Fitting an antibody to a bacterial DUF2187 protein

A protein surface that mixes oily and polar groups poses an awkward chemical problem. A binder gains by covering the oily parts, but every polar group it buries gives up water and needs a new partner. This site on a bacterial DUF2187 family protein has just that mixture, spread over strands and neighbouring loops.

The target sequence: EILIRREGTTMPEEQPTPPPPVEVGAIVKINAGEDKGEEAKVIAVYTNSVAVELNKMQKNGTLARTVLSHKEYSKK

The starting antibody Fv: VH: EVQLVESGGGLVQPGGSLRLSCAASGFTFSSYGMSWVRQAPGKGLEWVANIKSDGSGTYYLDSLKGRFTISRDNAKNSLYLQMNSLRAEDTAVYYCARDSDYGEGVYDPWGQGTLVTVSS VL: DIQMTQSPSSLSASVGDRVTITCRASQGIKLFLAWYQQKPGKAPKLLLYAISNLASGVPSRFSGSGSGTDFTLTISSLQPEDFATYYCQQDLSIPFTFGQGTKVEIK

Predicted starting complex, target first:
Amino acid sequence: EILIRREGTTMPEEQPTPPPPVEVGAIVKINAGEDKGEEAKVIAVYTNSVAVELNKMQKNGTLARTVLSHKEYSKK
Amino acid sequence: EVQLVESGGGLVQPGGSLRLSCAASGFTFSSYGMSWVRQAPGKGLEWVANIKSDGSGTYYLDSLKGRFTISRDNAKNSLYLQMNSLRAEDTAVYYCARDSDYGEGVYDPWGQGTLVTVSS
Amino acid sequence: DIQMTQSPSSLSASVGDRVTITCRASQGIKLFLAWYQQKPGKAPKLLLYAISNLASGVPSRFSGSGSGTDFTLTISSLQPEDFATYYCQQDLSIPFTFGQGTKVEIK
């Protein structure tokens, strides 16, 4: 049997509520950063963030992509 | 058992045309974006083209634009690459690749590849 | 276009060795980095996505790290089935470019 102690650890803090699930393909509104106010399509979902494609074109004719934490967007 | 099976490769002369096919099974084909990626003999991987799941967007390596056309038939679970005006530098194994369950633009799985040889 | 440069181009290693492969992007690519393994005559196989996340079925001896422009694939204890060529790939911007590959050979 292994006793586990965490030096410097008090009572476990309450964990943050997981963000609401979003699915690949969902449209979200960006709430923070350079692209605040833009709509974007979710192209990947990660534990703490999503990758999105913005509805604006880059110079090479493709849609811009970026990463948002789950607190940086809202469902539309 | 997700599977992608390429076909249609072969030997063709410069200036010729060839149409590659990729038969998909084991997943809902119409829910996934698809890509072609090629590999010249003894060389690395080169992205060729991508098509969105519903066919609404196609994207190409700039040097291939106008010569290659990616298309899909969701009713037949099939992806295609029409290659025209072929050149020696197009000699490669061509892989069909599916957007992964982890995100678009990351590929899982890949087909086994089909060899295209462009030679006089 | 975003260029991906791998280092080294090849290496020789023994079973049990720790192997480190680096990948440098010509500009920041955020989380848009994947790693693939390819054995001779076979299709590439996805190992890692979004820098550090293991694809399903990939052994835990594979790990990824990095940020910005500099990324690393590590194999903590090389196994016989790990002798292959490894490619990094960015998917931030079309064309989705791959590194030139790193061949890991038996010593």
């Amino acid at each position: 049997e292994i006793l586990i102690r965490r030096e410097g650890t008090t009572m476990p803090e309450e964990q943050p509520t997981p963000p609401p699930p979003v699915e690949v393909g969902a449209i979200v509104k960006i709430n923070a950063g350079e692209d605040k106010g833009e709509e974007a399509k979710v192209i990947a979902v990660y534990t703490n963030s999503v990758a999105v494609e913005l509805n604006k074109m880059q110079k090479n004719g493709t849609l811009a992509r970026t990463v948002l934490s789950h607190k940086e967007y809202s469902k539309k | 058992e997700v599977q992608l099976v390429e076909s249609g490769g072969g030997l063709v002369q410069p200036g010729g045309s060839l149409r590659l096919s990729c038969a998909a099974s084991g997943f809902t084909f119409s829910s996934y974006g698809m890509s072609w990626v090629r590999q010249a003999p003894g060389k690395g991987l080169e992205w060729v083209a991508n098509i969105k799941s519903d066919g609404s967007g196609t994207y190409y390596l700039d040097s291939l634009k106008g010569r290659f056309t990616i298309s899909r038939d969701n009713a037949k679970n099939s992806l295609y690459l029409q290659m025209n005006s072929l050149r020696a530098e197009d000699t490669a194994v061509y892989y069909c690749a599916r957007d992964s369950d982890y995100g678009e633009g990351v590929y899982d799985p890949w087909g086994q590849g089909t060899l295209v040889t462009v030679s006089s | 276009d975003i260029q991906m440069t791998q280092s080294p181009s090849s290496l020789s290693a023994s079973v049990g060795d720790r192997v480190t492969i680096t990948c440098r992007a010509s500009q920041g690519i955020k989380l848009f980095l994947a790693w693939y393994q390819q054995k001779p005559g076979k299709a590439p196989k996805l190992l890692l996505y979004a820098i550090s996340n293991l694809a399903s079925g990939v052994p835990s001896r594979f790990s990824g790290s990095g940020s910005g422009t500099d990324f690393t694939l590590t194999i903590s204890s090389l196994q016989p089935e790990d002798f292959a060529t490894y490619y990094c790939q960015q998917d931030l911007s079309i064309p989705f470019t791959f590194g030139q590959g790193t061949k890991v050979e038996i010593k």

Residues are numbered sequentially along each chain, without a standard antibody scheme. Every structure and binding verdict here comes from computation, with nothing measured in a lab. In each round, a script makes two replacements in the baseline, the best design so far.

Round 1 changes light-chain phenylalanine 32 to glutamate and light-chain alanine 50 to tryptophan. The phenylalanine lies against target Ala51, Arg65, Thr66 and Val67, and the alanine against target Tyr46. Does the pair reduce affinity?

Prediction: yes, affinity seems to decrease. The variant has no reliable placement on the target. Losing a well-packed ring could be responsible, as could crowding Tyr46.

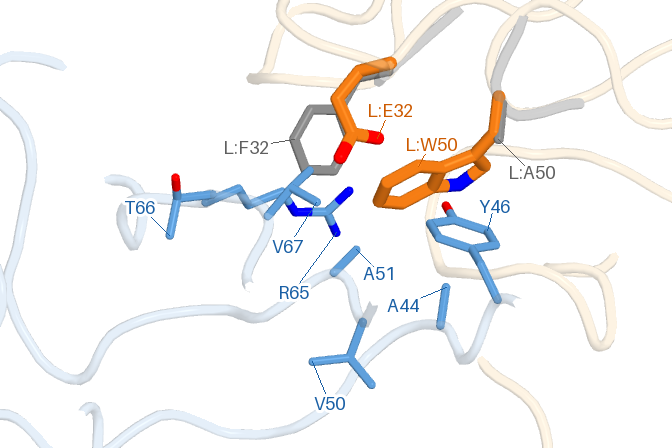
Light-chain phenylalanine 32 to glutamate and alanine 50 to tryptophan, overlaid near target Tyr46, Ala51 and Arg65, with old side chains gray, new ones orange and the target blue. In every panel, a dashed line is a polar contact in that particular model; the description keeps to bonds found in a majority of the models.

Round 2 changes heavy-chain tyrosine 102 to valine and light-chain leucine 31 to phenylalanine. The tyrosine grazes target Ala44, Val45 and Tyr46, while the leucine rests on target Tyr46 and Val67. Does binding survive intact?

Prediction: no, it weakens. The modelled complex is too uncertain to show new contacts. Both positions stay hydrophobic, so shape may matter more than oiliness.

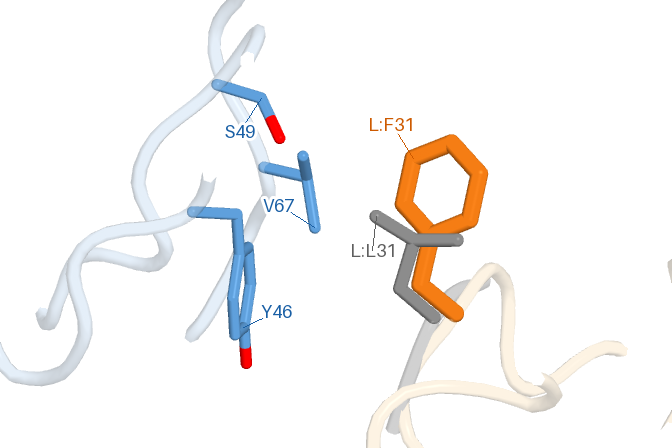
Light-chain leucine 31 to phenylalanine, overlaid near target Tyr46, Ser49 and Val67.

Round 3 pairs light-chain phenylalanine 32 to glutamate with light-chain serine 93 to tyrosine. The phenylalanine covers target Ala51 and Arg65 through Val67, and the serine hydrogen-bonds to target Asn60. Can this variant out-bind the baseline?

Prediction: no, it roughly ties, and the baseline stays. The antibody sits differently, with light-chain Glu32 forming a salt bridge to target Lys59 and light-chain Tyr93 lying against target Lys56, Met57 and Gln58. The tie therefore does not show that glutamate can do the ring's original job.

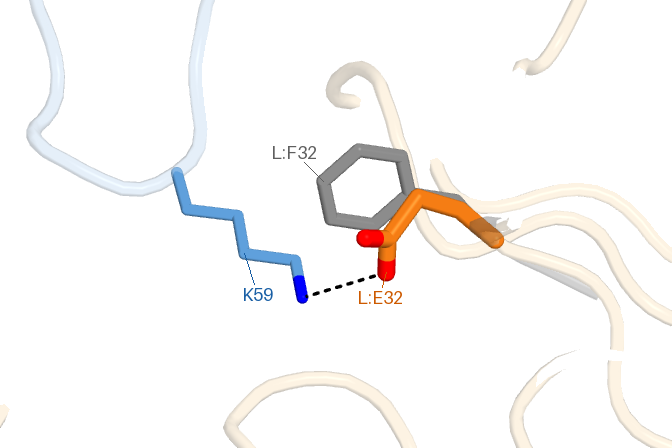
Light-chain phenylalanine 32 to glutamate near target Lys59, with the earlier binder overlaid on the variant's pose.

Round 4 changes heavy-chain tyrosine 107 to glycine and light-chain isoleucine 94 to leucine. The tyrosine has no lasting target contact. The isoleucine touches target Thr62 and makes a backbone hydrogen bond to target Asn60. Is binding increased, decreased or unchanged?

Prediction: decreased. No dependable pose emerges. Glycine might loosen the heavy-chain loop, or leucine's different branching might fit poorly beside Thr62.

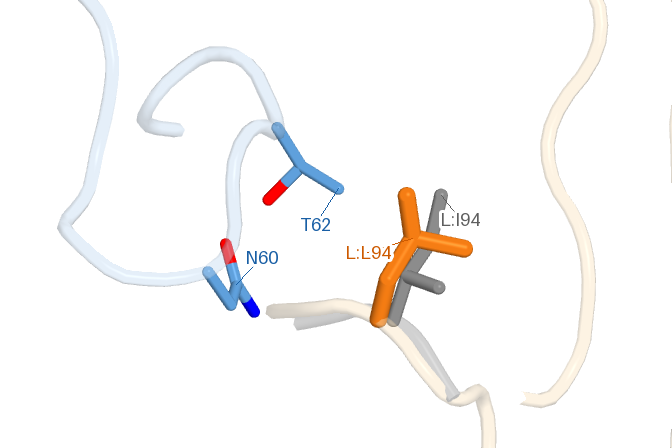
Light-chain isoleucine 94 to leucine, overlaid near target Asn60 and Thr62.

Round 5 changes light-chain lysine 30 to threonine and light-chain leucine 31 to tryptophan. The lysine hydrogen-bonds to target Thr66, and the leucine contacts target Tyr46 and Val67. Should we expect an improvement?

Prediction: no, expect a decline. The docking becomes uncertain. Threonine may lack the reach for Thr66, and a second aromatic setback at light-chain position 31 suggests limited room there, though neither is tested alone.

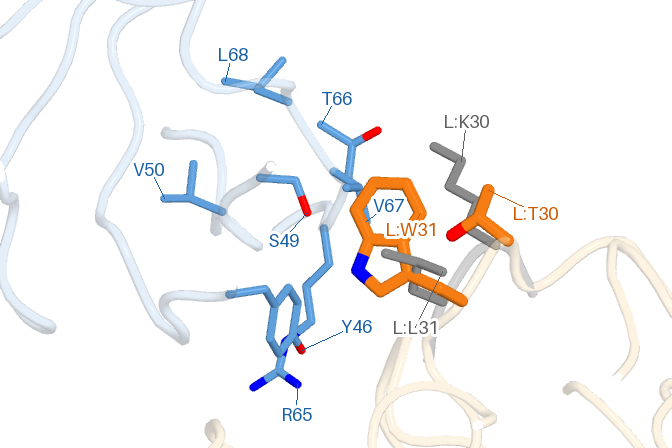
Light-chain lysine 30 to threonine and leucine 31 to tryptophan, overlaid near target Tyr46, Thr66 and Val67.

Round 6 changes heavy-chain tyrosine 102 to serine and heavy-chain glycine 105 to tyrosine. The tyrosine skims target Ala44 through Tyr46, and the glycine skims target Arg65. Does this undermine what the baseline does well?

Prediction: yes, it undermines it. The model settles on no clear arrangement. Such faint original contacts explain little, but moving bulk along the loop could distort it.

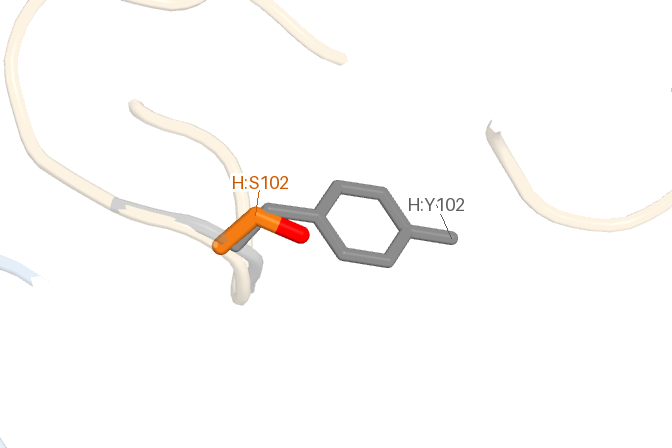
Heavy-chain tyrosine 102 to serine, overlaid with no target residue near enough to draw.

Round 7 changes heavy-chain glutamate 104 to glutamine and light-chain alanine 50 to isoleucine. The glutamate forms a salt bridge with target Lys41, meets target Ile43 through packing and a backbone hydrogen bond, and sits near the like-charged target Glu53. The alanine touches target Tyr46. Does affinity fall?

Prediction: yes, it seems to. No trustworthy complex results. Glutamine cannot keep the salt bridge, and isoleucine, like tryptophan earlier, may be too large beside Tyr46.

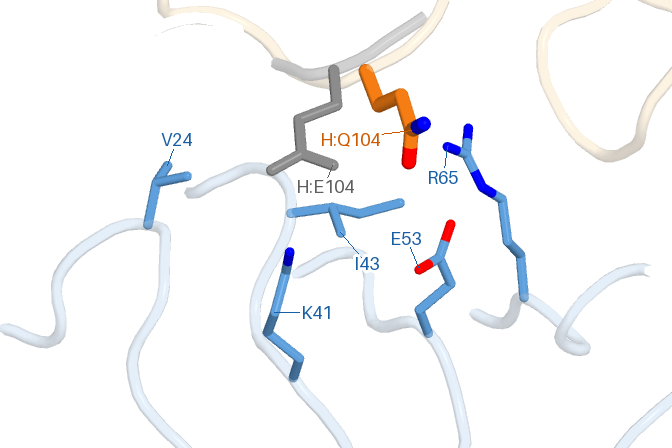
Heavy-chain glutamate 104 to glutamine, overlaid near target Lys41, Ile43 and Glu53.

Round 8 changes heavy-chain glycine 103 to proline and light-chain leucine 54 to phenylalanine. The glycine only brushes target Ile43 and Ala44, and the leucine has no steady contact. Does binding come through intact?

Prediction: yes, and it improves greatly, making this the new baseline. Heavy-chain Pro103 nestles against Ile43 and Ala44, while light-chain Phe54 still makes no steady contact. Heavy-chain Tyr102 gains a backbone hydrogen bond to target Tyr46, and light-chain Ile94 adds packing on target Asn60. Heavy-chain Lys52 loses its salt bridge to target Glu53 but escapes the like charges of target Lys41 and Arg65. Proline plausibly stiffens the loop while covering a nonpolar patch, though the phenylalanine's share cannot be separated.

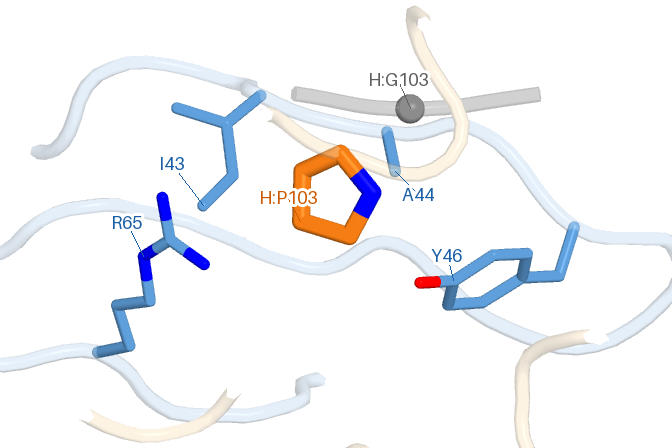
Heavy-chain glycine 103 to proline beside target Ile43 and Ala44.

Round 9 changes heavy-chain tyrosine 59 to phenylalanine and light-chain asparagine 53 to leucine. The tyrosine leans on target Thr62, and the asparagine lightly touches target Tyr46. Can the variant out-bind the baseline?

Prediction: no, it falls far short. Its placement is unreliable. Both replacements remove polar groups, but the original contacts do not explain so large a drop.

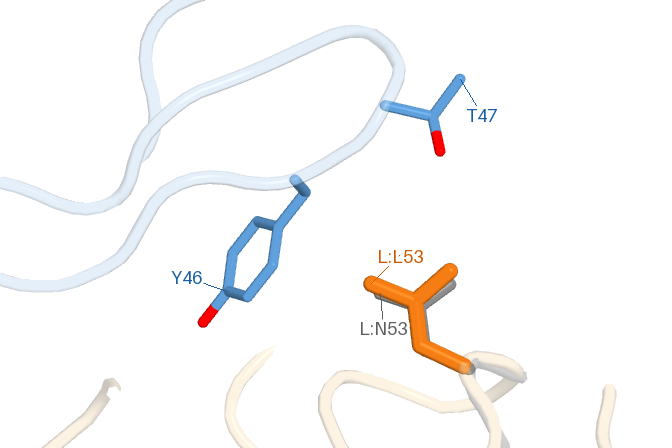
Light-chain asparagine 53 to leucine, overlaid near target Tyr46 and Thr47.

Round 10 changes light-chain asparagine 53 to tyrosine and light-chain isoleucine 94 to valine. The asparagine just reaches target Tyr46. The isoleucine contacts target Asn60 and Thr62, with a backbone hydrogen bond to Asn60. Does binding rise, fall or hold?

Prediction: it falls sharply. No convincing pose remains. Tyrosine may be too bulky, or valine may lose packing that depends on isoleucine's exact shape.

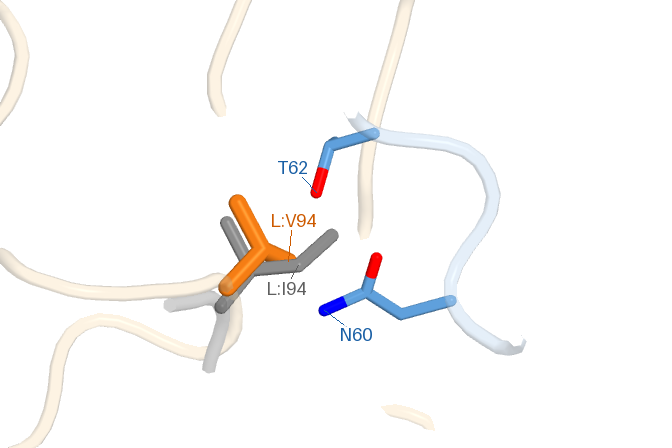
Light-chain isoleucine 94 to valine, overlaid near target Asn60 and Thr62.

Round 11 changes light-chain lysine 30 to valine and light-chain leucine 92 to methionine. The lysine now hydrogen-bonds to target Thr66 and the backbone of target Arg65, and the leucine presses against Arg65. Should the binder improve?

Prediction: no, expect a decline. Light-chain Val30 finds target Val67 but loses both hydrogen bonds, and light-chain Met92 hardly meets Arg65. One new oily contact apparently cannot repay those losses.

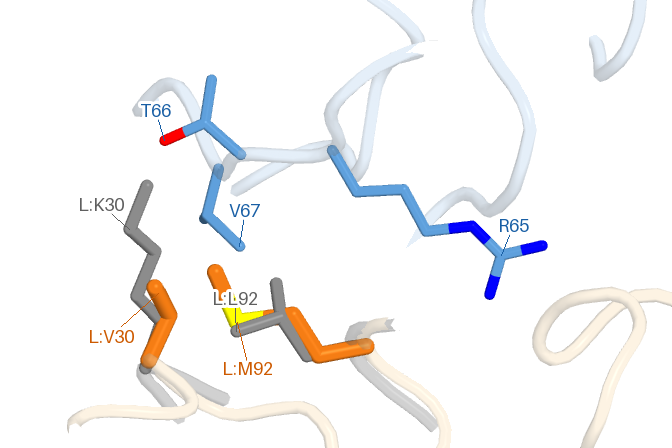
Light-chain lysine 30 to valine and leucine 92 to methionine beside target Arg65, Thr66 and Val67.

Round 12 changes heavy-chain aspartate 101 to isoleucine and light-chain serine 93 to arginine. The aspartate rests on target Val24, and the serine now only grazes target Gln58 and Asn60. Does this undercut the baseline?

Prediction: yes, severely. The model cannot place the antibody with confidence. Branched isoleucine may disturb the heavy-chain loop, or arginine may be too long for this pose.

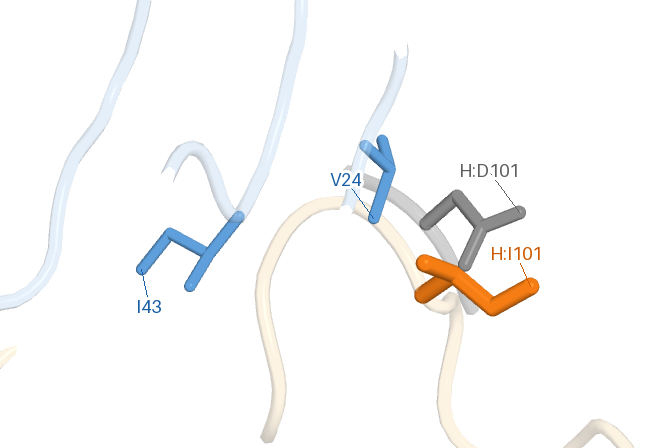
Heavy-chain aspartate 101 to isoleucine, overlaid near target Val24 and Ile43.

Round 13 changes light-chain lysine 30 to glutamate and light-chain leucine 92 to aspartate. The lysine hydrogen-bonds to target Arg65 and Thr66, and the leucine lies along Arg65. Do two acids here reduce affinity?

Prediction: yes, affinity seems to drop steeply. No credible pose appears. Acids beside arginine sound attractive, but glutamate cannot donate lysine's hydrogen bonds, and aspartate gives up leucine's nonpolar surface.

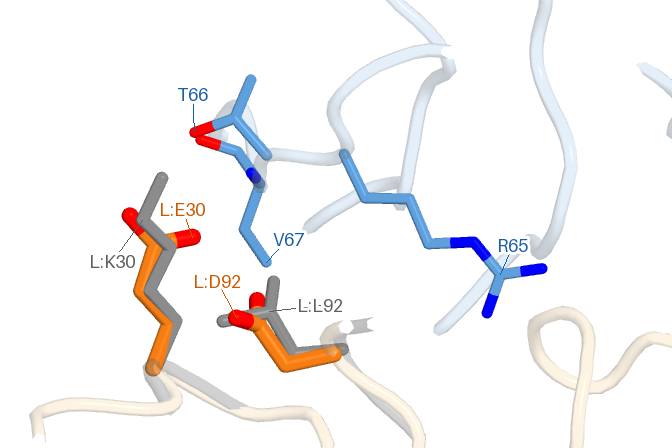
Light-chain lysine 30 to glutamate and leucine 92 to aspartate, overlaid near target Arg65 and Thr66.

Round 14 changes heavy-chain tyrosine 59 to glutamate and light-chain phenylalanine 96 to tyrosine. The tyrosine contacts target Thr62, and the phenylalanine now only brushes target Arg65. Does binding survive intact?

Prediction: no, it weakens greatly. The bound arrangement is unresolved. Thr62 may need the whole tyrosine against it, or the added light-chain hydroxyl may lack a partner.

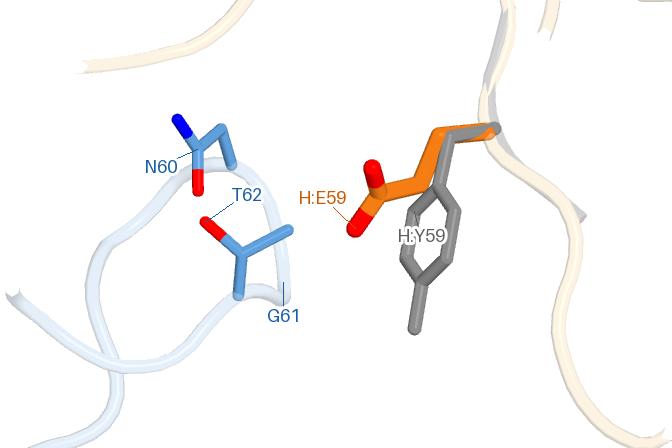
Heavy-chain tyrosine 59 to glutamate, overlaid near target Asn60, Gly61 and Thr62.

Round 15 changes heavy-chain aspartate 101 to asparagine and light-chain serine 93 to threonine. The aspartate touches target Val24, and the serine skims target Gln58 and Asn60. Can this pair beat the baseline?

Prediction: yes, it can, and both replacements carry forward. Light-chain Thr93 hydrogen-bonds to Gln58 and Asn60, while heavy-chain Asn101 lightly touches target Val24, Ile43 and Ala44. Threonine may hold its hydroxyl in a better orientation, and asparagine removes a charge from oily surroundings while keeping aspartate's shape.

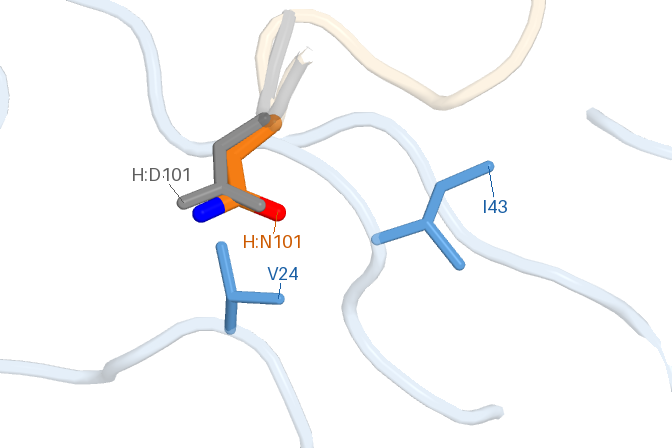
Heavy-chain aspartate 101 to asparagine near target Val24 and Ile43, with the earlier binder overlaid on the variant's pose.

Round 16 changes light-chain asparagine 53 to glutamate and light-chain aspartate 91 to isoleucine. The asparagine grazes target Tyr46. The aspartate makes a backbone hydrogen bond to target Arg65, though its original salt bridge there is already gone. Is binding increased, decreased or unchanged?

Prediction: increased, giving a new baseline. Light-chain Glu53 lies against Tyr46 and hydrogen-bonds to both the side chain and backbone of target Thr47. Light-chain Ile91 keeps the backbone bond. Glutamate seems to combine reach and polarity in a way leucine and tyrosine do not, although shedding the aspartate's charge may also help.

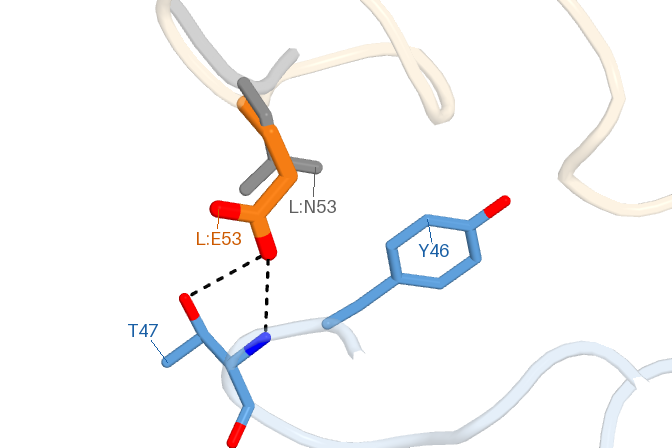
Light-chain asparagine 53 to glutamate beside target Tyr46 and Thr47.

Round 17 changes heavy-chain tyrosine 59 to arginine and light-chain tyrosine 49 to tryptophan. The first rests on target Thr62, and the second, a framework residue, on target Tyr46. Should we expect an improvement?

Prediction: no, expect a steep decline. No pose is dependable. Tryptophan may crowd Tyr46, and every variant lacking heavy-chain Tyr59 fares badly, though always with a second replacement.

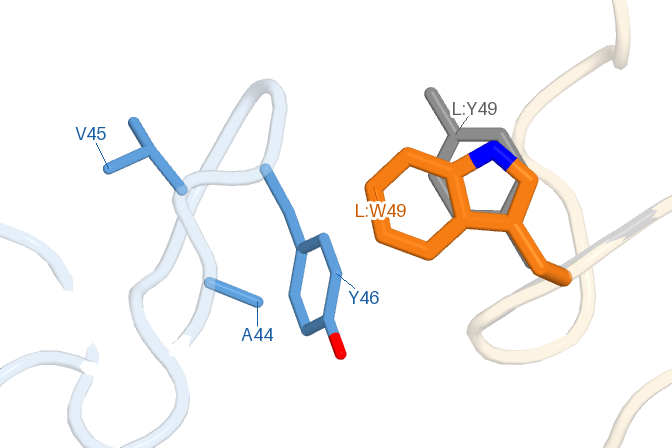
Light-chain tyrosine 49 to tryptophan, overlaid near target Ala44, Val45 and Tyr46.

The best design is the one from round 16, predicted to bind far better than the start, with a confidently modelled interface. It carries heavy-chain Asn101 and Pro103 and light-chain Glu53, Phe54, Ile91 and Thr93.

Its sequence: VH: EVQLVESGGGLVQPGGSLRLSCAASGFTFSSYGMSWVRQAPGKGLEWVANIKSDGSGTYYLDSLKGRFTISRDNAKNSLYLQMNSLRAEDTAVYYCARDSNYPEGVYDPWGQGTLVTVSS VL: DIQMTQSPSSLSASVGDRVTITCRASQGIKLFLAWYQQKPGKAPKLLLYAISEFASGVPSRFSGSGSGTDFTLTISSLQPEDFATYYCQQILTIPFTFGQGTKVEIK

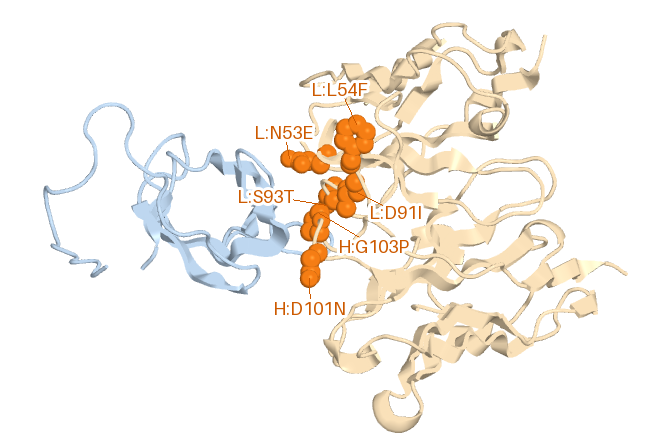
The final complex, with the target pale blue, the binder pale orange and side chains that differ from the start as orange spheres.

The predictions favor closely fitted nonpolar contacts over the target's strands. Target Ile43 and Ala44 take the compact ring of heavy-chain Pro103. Target Tyr46 takes light-chain Tyr49 and the small Ala50, plus a backbone hydrogen bond from heavy-chain Tyr102. Target Ala51 and Arg65 through Val67 take aromatic light-chain Phe32, flanked by aliphatic Leu31 and Leu92. Arg65 also makes backbone hydrogen bonds with heavy-chain Glu104 and light-chain Ile91.

Around that core, they favor polar groups of the right length: light-chain Lys30 for target Thr66, light-chain Glu53 for target Thr47, and light-chain Thr93 for target Gln58 and Asn60. Light-chain Ile94 and heavy-chain Tyr59 cover target Thr62, and neutral heavy-chain Asn101 meets target Val24.

They disfavor extra bulk at light-chain positions 31, 49 and 50, replacing light-chain Lys30 or Ile94 or heavy-chain Tyr59 or Tyr102, and adding acids simply because Arg65 is nearby. Since every replacement is tested with a partner, each single-position preference remains an inference.